Substitutions in a nanobody against a Rhodospirillales BLUF domain-containing protein

The starting design is a 113-residue nanobody (VHH) modelled against a BLUF domain-containing protein from Rhodospirillales. It sits across a helix near the target's C-terminus and two neighbouring loops.

Target sequence: MFTFDTTSDPFLRMSLTGTVTEDDERSYLEALKQLSERQSPFGLISIIDIESGEVTHETRRAQNMWFKENRAHLAEVCFGLVRVRPKIDPEESDEAFIRAMPFPTRRVAREEDVLPILRDWLELYDNKRGQA

Starting design: QVQLQESGGGLVQPGGSLRLSCAASGTSIGNSFMGWYRQAPGKERELVASIFKTGSTTYAESVEGRFTISRDNVKNTLYLQMNSLKPEDTAMYYCRDMVEQSWGQGTQVTVSS

Predicted structure:
Amino acid sequence: MFTFDTTSDPFLRMSLTGTVTEDDERSYLEALKQLSERQSPFGLISIIDIESGEVTHETRRAQNMWFKENRAHLAEVCFGLVRVRPKIDPEESDEAFIRAMPFPTRRVAREEDVLPILRDWLELYDNKRGQA
Amino acid sequence: QVQLQESGGGLVQPGGSLRLSCAASGTSIGNSFMGWYRQAPGKERELVASIFKTGSTTYAESVEGRFTISRDNVKNTLYLQMNSLKPEDTAMYYCRDMVEQSWGQGTQVTVSS
């Protein structure tokens, strides 16, 4: 199941949990399009806890192309991404992913840890805008 | 808790002006990220203007140059000055503390001849 919850704007929540279907992948790509069209600042919460099914190679390619095409825009409007991964292997590194992002990025196990991180990054983002 | 109360809405002719106010309590608006949202009939709620803790501002493209967000930190009040109003600006307008995720009750703005 994929969900895109914007009710906590500017903290936007994407969730991919349980069984992943073709409709879930289509909805995910549509949510990415909405992010690329957004002109106001936002922070992103990404929750992944898949039980069955997989994200197809086609969808992963589309995501990668979208990110490449929108990198400069996301650098301007996204104040950070917190990835929620409840089943994190502590031996698995996230450094390459974090380094690739044009905004602050962090991985956490628990969703309750997200808001303080995004609030801190919103303040940093605000100060950065004032230095221009 | 955080309480936000909007006022200053009403009926106005095209080309007219209105000033919306949002009185806040339980939060300091000078220490938060504040915004004005609007919801027109049959449409989704949209961000119109925002003001950061530092005083930096943002505007939706549809209102740029016509609307001005401001605040009085002593009175703990957020403002939206709306000039050159158009029928398309007809909506319920909401004040929001975007960090605390709080909404006001809204004030109706109607632009009609």

Numbering is sequential along each chain and follows no antibody scheme. All structures and binding effects here are computed, and would need experiments to confirm them.

In CDR2, F52 lies against target P41, Y125, D126 and R129, K53 forms a salt bridge with target E123, and both K53 and T54 hydrogen-bond to target D126. F33 in CDR1 spans target P10 and L122. The target's N-terminal loop is held by hydrogen bonds from framework Y37 and from R96 and Q101 in CDR3. Also in CDR3, M98 touches target P10 and V99 meets target R119.

1. S56D with R96L is predicted to be strongly affinity-reducing. Binder S56 only grazes target D126 and R129, whereas R96 hydrogen-bonds to the backbone of target T7 and D9. The variant has no reliable placement. Leucine cannot make those bonds and aspartate may repel target D126, but the two effects cannot be separated.

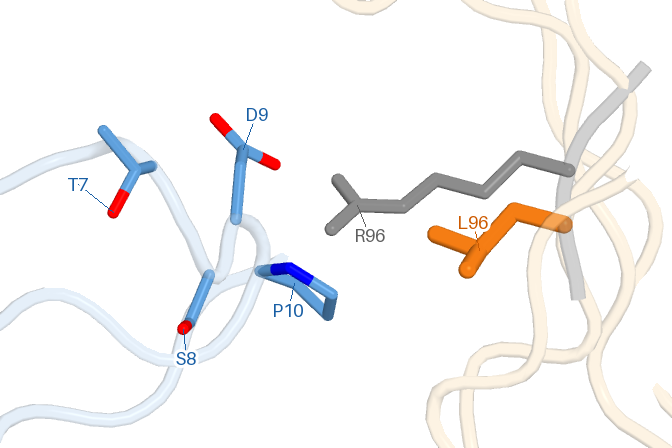
R96L beside target T7, S8, D9 and P10, with the old side chain gray, the new one orange and target residues blue. These views use one predicted model apiece and draw its polar contacts as dashes; the discussion ignores those that don't recur across predictions.

2. Relative to the starting design, R96Y with E100D makes a far poorer predicted binder. E100, in CDR3, has only marginal contact with target R119, and aspartate keeps its charge. Losing the bonds from R96 to the target backbone is therefore the likelier cause, although the new complex is too uncertain to inspect.

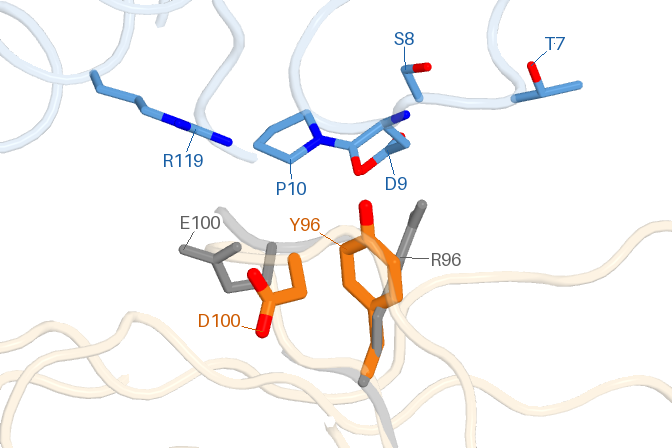
R96Y and E100D laid onto the earlier pose, near target T7 to P10 and R119.

3. For K53R with T54H, the prediction is severely impaired binding. The original pair engages target E123 and D126, and no dependable pose emerges for the new one. Arginine keeps the positive charge, so its different shape or the bulk of histidine may be the difficulty.

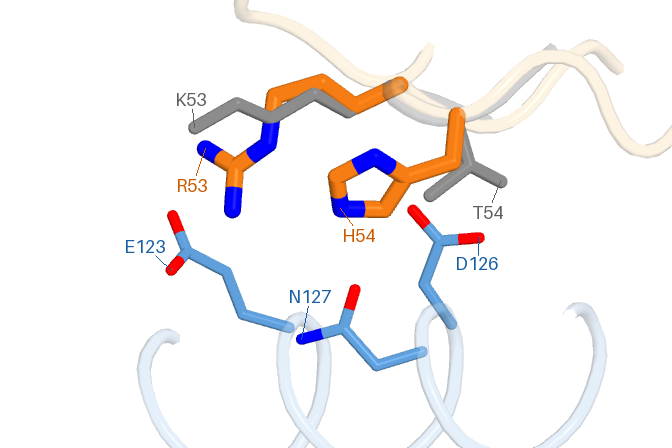
K53R and T54H laid onto the earlier pose, near target E123, D126 and N127.

4. Within the binder, F33I with F52D greatly decreases predicted affinity. The two rings cover a patch that includes target P10, P41, L122 and Y125, and the variant cannot be placed with confidence. Aspartate plausibly suits this site poorly, bringing a charge to a nonpolar surface beside the acidic target D126.

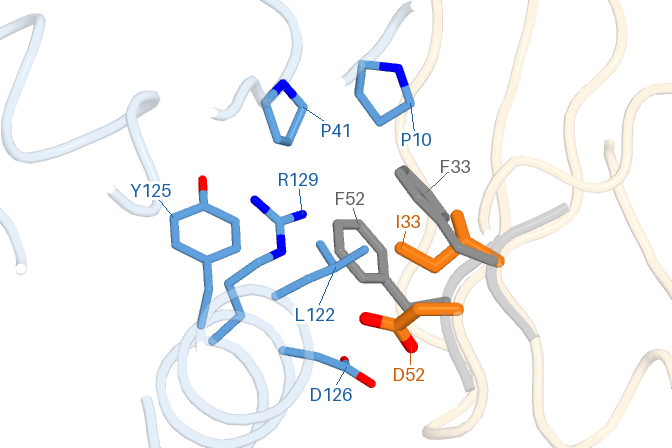
F33I and F52D laid onto the earlier pose, among target P10, P41, L122, Y125 and D126.

5. Predicted binding after T54S with S56R is stronger. S54 keeps both the backbone and side-chain hydrogen bonds to target D126, so the threonine methyl appears dispensable. R56 lies along target R129, which serine scarcely reached, while binder F52 trades contact with target R129 for L122. The longer side chain at position 56 may supply the gain, but neither substitution is tested alone. Both are carried forward.

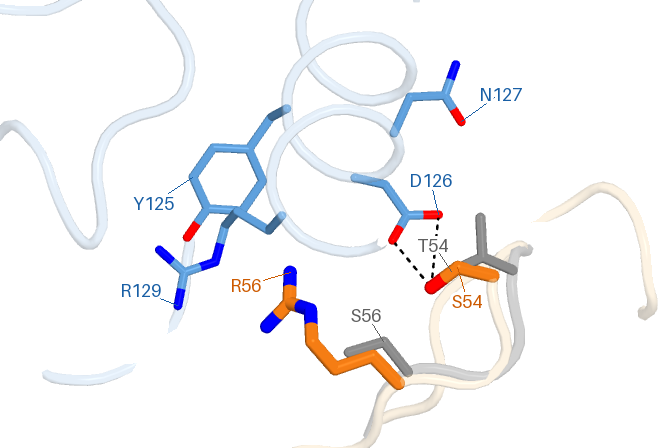
T54S and S56R beside target Y125, D126, N127 and R129.

6. The R56H and V99T variant, set against the best design so far, is a much weaker binder in the model. R56 and V99 rest on target R129 and R119 respectively, and their replacements yield no trustworthy pose. Histidine has less reach and threonine puts a hydroxyl in place of a methyl, either of which could disturb that packing.

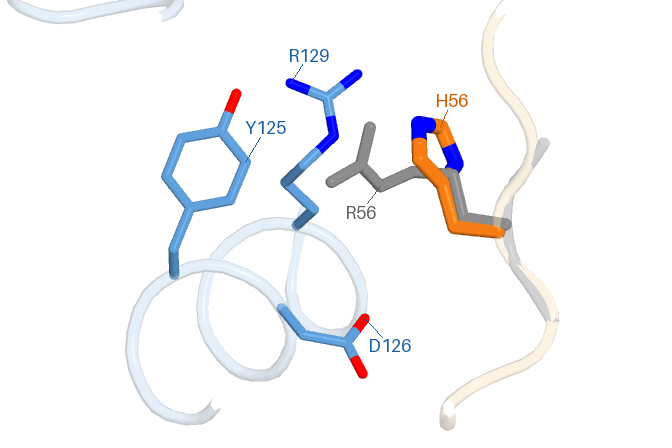
R56H beside target Y125, D126 and R129.

7. F33Y with V99I is computed to be affinity-enhancing. Y33 still rests on target P10 and L122, and I99 retains the packing and backbone hydrogen bond with target R119. The unchanged contacts do not explain the gain, though slightly larger side chains may fill the same sites better. Both substitutions are kept.

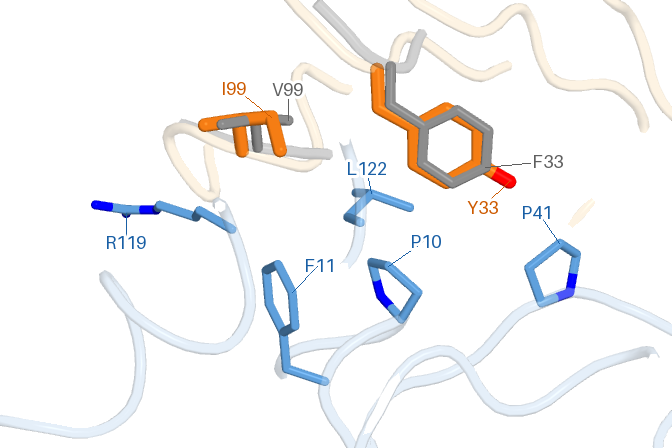
F33Y and V99I among target P10, F11, P41, R119 and L122.

8. Compared with the best design so far, R56Q with R96Y gives a far poorer predicted binder. Q56 stays on target R129 and adds a bond to its backbone. Y96 bonds to the backbone of target D9 instead of T7. Elsewhere, binder Q101 loses part of its hold on target S8, and F52 leaves target L122. The new contacts apparently do not offset these losses.

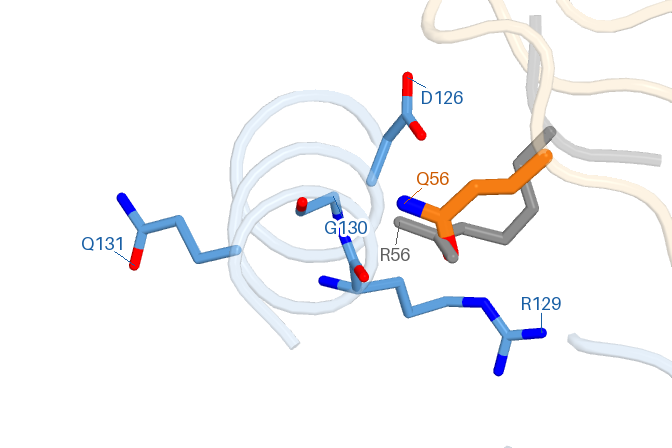
R56Q beside target D126, R129, G130 and Q131.

9. For S54Y with Q101D, the prediction is essentially unaltered binding. Y54 gives up the side-chain bond to target D126 but keeps the backbone one and leans on target D126 and N127. D101 loses the bonds to target S8. The pose shifts, and binder Y33 leaves target P10 and bonds to target D126. Gains and losses seem to cancel, and neither substitution is retained.

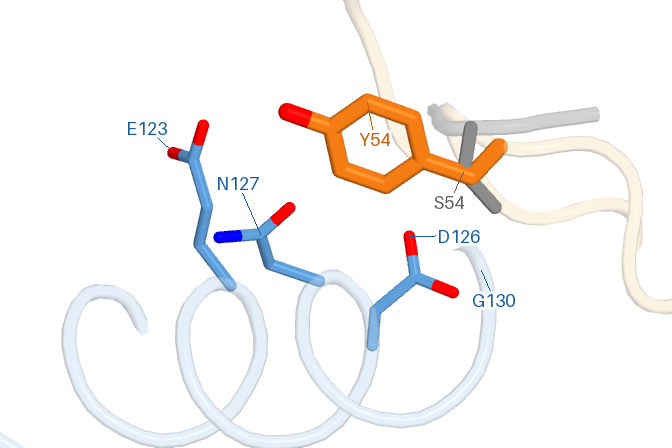
S54Y beside target E123, D126, N127 and G130.

10. Within the binder, Y33F with R96P decreases expected affinity. F33 touches target P10 and L122 as tyrosine does, but P96 loses the bond to target T7 and finds no lasting partner. In the shifted pose, binder F52 parts from target Y125 and M98 from target P10. Proline may reshape CDR3, although reverting position 33 could also contribute.

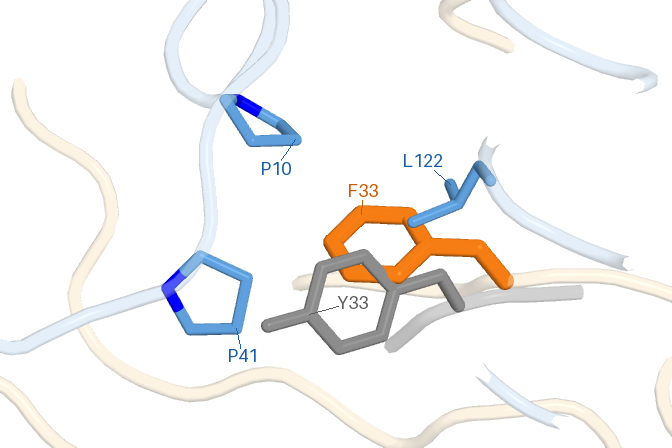
Y33F beside target P10, P41 and L122.

11. Modelled binding after S54L with R96Q is much weaker. L54 keeps only its backbone bond to target D126 and touches target N127. Q96 bonds to the backbone of target D9 rather than T7, and binder Y33 loses target P10. Since step 9 tolerates a large residue at position 54, the missing arginine is the more likely cause.

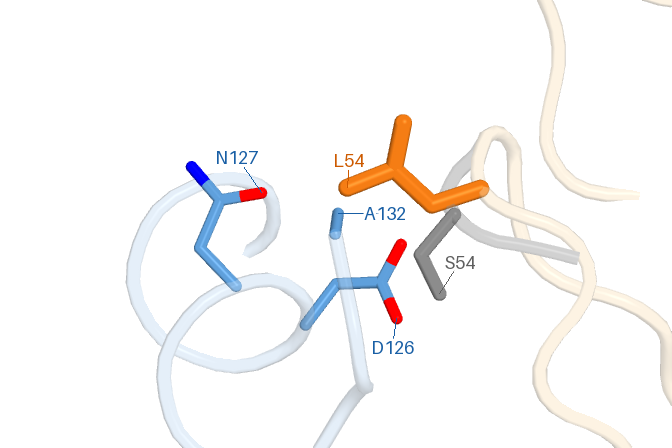
S54L beside target D126, N127 and A132.

12. The Y33N and S54L variant, set against the best design so far, is a weaker predicted binder. It adopts a different pose: N33 meets target P104 and L124 in place of P10 and L122, and L54 moves from target D126 to R71, A75 and P102. Removing an aromatic ring and a hydrogen bond together may leave too little to hold the original arrangement.

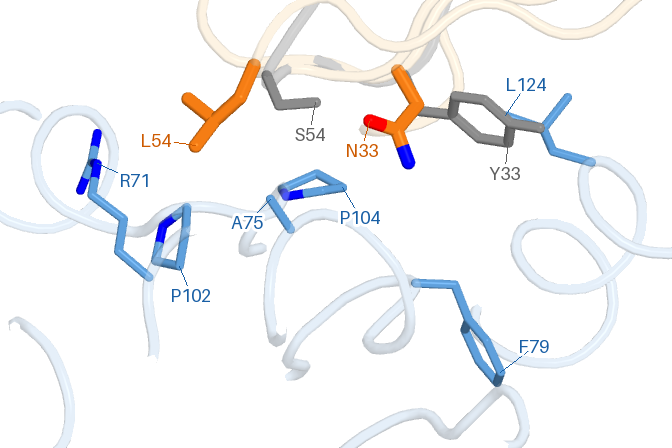
Y33N and S54L with the old binder laid onto the new pose, near target R71, A75, P102, P104 and L124.

13. F52V with Q101N is predicted to be sharply affinity-reducing. F52 covers target P41, L122, Y125 and D126, and Q101 bonds to target S8, while the variant has no well-defined pose. Both side chains shorten, but Q101 is replaced without net cost in step 9, which points to the lost ring.

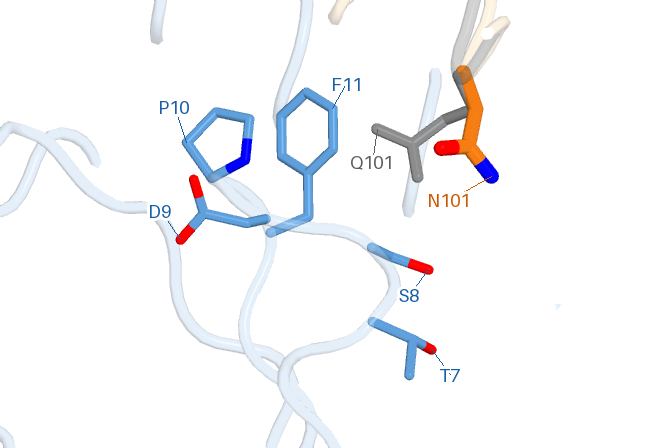
Q101N laid onto the earlier pose, near target T7 to F11.

14. Relative to the best design so far, F52N with R56Q makes a far poorer binder in the model. Both original residues lie on the target helix, and the new contacts cannot be reliably assigned. Q56 can still reach target R129 in step 8, so a small polar residue at position 52 is a plausible cause, though both variants containing Q56 fare badly.

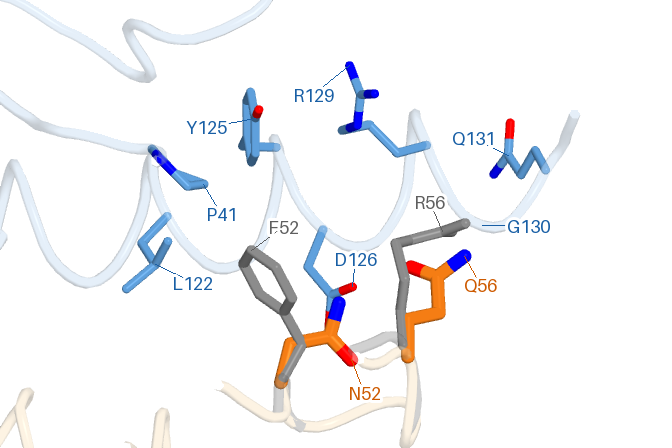
F52N and R56Q laid onto the earlier pose, near target P41, L122, Y125, D126 and R129.

15. For F52Y with K53L, the computed result is greatly impaired binding. No convincing pose is found. Leucine cannot form the salt bridge with target E123, and the added hydroxyl may crowd the site around target P41 and Y125. Keeping a ring at position 52 is evidently not sufficient.

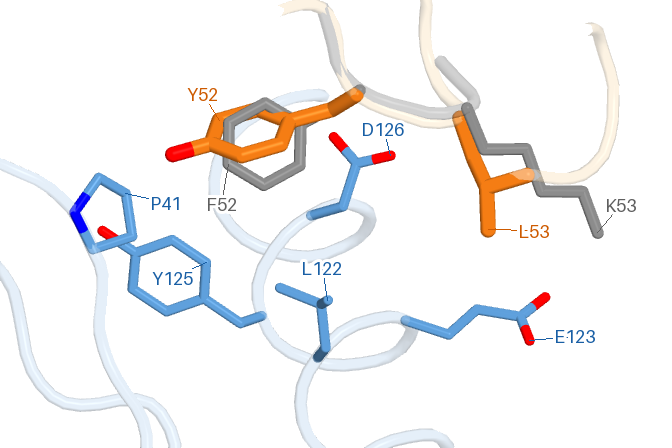
F52Y and K53L laid onto the earlier pose, near target P41, L122, E123, Y125 and D126.

16. Within the binder, Y33I with I99T steeply decreases predicted affinity. The original residues cover target P10, L122 and R119, and the variant's placement is uncertain. Isoleucine at position 33 and threonine at 99 also accompany large losses in steps 4 and 6, which suggests a preference for an aromatic and a nonpolar side chain respectively.

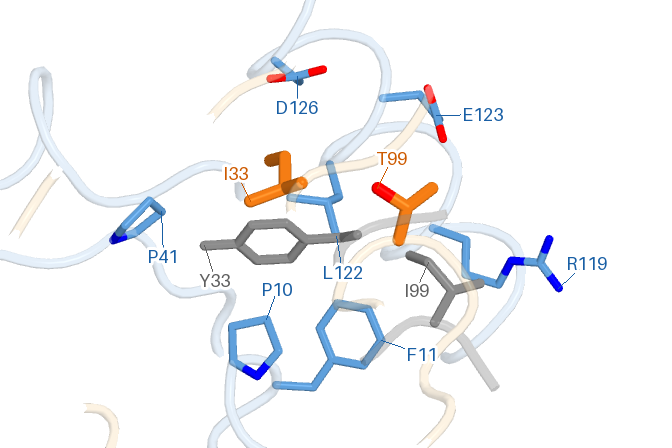
Y33I and I99T among target P10, F11, P41, R119 and L122.

17. Predicted binding after T58F with M98A is stronger. T58, in CDR2, has no stable contact, whereas F58 lies on the target loop at Q39, S40 and P41. A98 still touches target P10. Binder R96 moves a bond from the backbone of target T7 to S8, and Q101 loosens on target S8 while reaching target L115. The added aromatic contact is a likely source of the gain, but the smaller alanine may also help CDR3 settle. Both substitutions are kept.

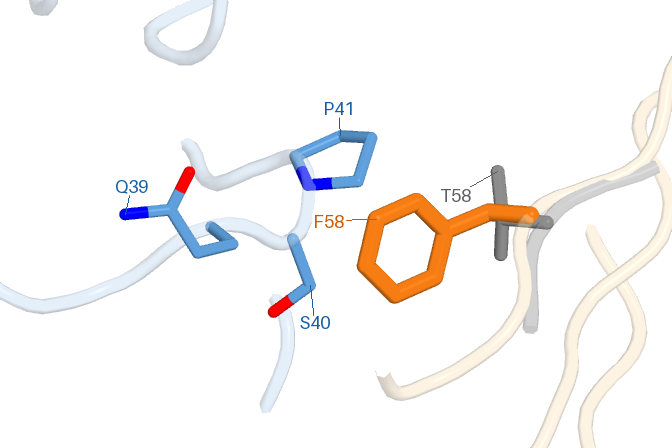
T58F beside target Q39, S40 and P41.

The best design overall is that of step 17, which carries F33Y, T54S, S56R, T58F, M98A and V99I. Its interface is confidently modelled, and it is predicted to bind far better than the starting design.

Final design: QVQLQESGGGLVQPGGSLRLSCAASGTSIGNSYMGWYRQAPGKERELVASIFKSGRTFYAESVEGRFTISRDNVKNTLYLQMNSLKPEDTAMYYCRDAIEQSWGQGTQVTVSS

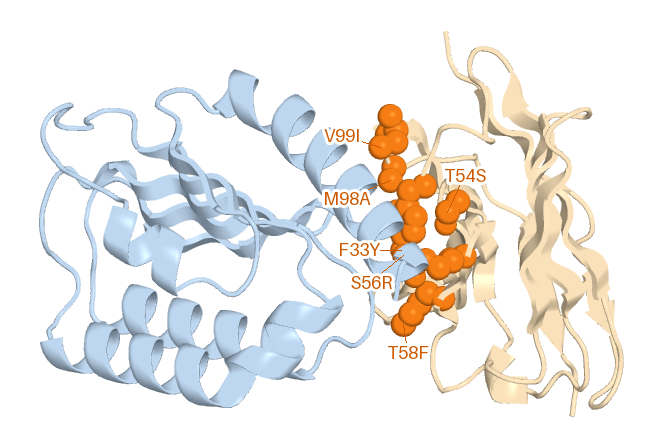
The whole final complex, with the target pale blue, the binder pale orange and side chains that differ from the start as orange spheres.

Because every step pairs two substitutions, preferences at single positions are inferences. The predictions favor an aromatic core in the binder: Y33 over target P10 and L122, F52 between target P41 and the helix, and F58 on the target loop from Q39 to P41. Along the helix, they favor lysine at binder position 53 opposite target E123, a small hydrogen-bonding serine at 54 for target D126, a long arginine at 56 against target R129, and nonpolar isoleucine at 99 against target R119. The target's N-terminal loop is best served by hydrogen-bonding partners, namely binder Y37, Q101 and especially R96, since every variant lacking that arginine loses predicted affinity.

Binder positions 54 and 101 allow some latitude, and alanine suffices at 98. The predictions disfavor replacing R96 or K53, removing the rings at 33 or 52, shortening R56 to histidine or glutamine, and placing threonine at 99. Overall, they favor keeping these anchors while adding packing at the edge of the interface, where the starting side chains fall short of the target.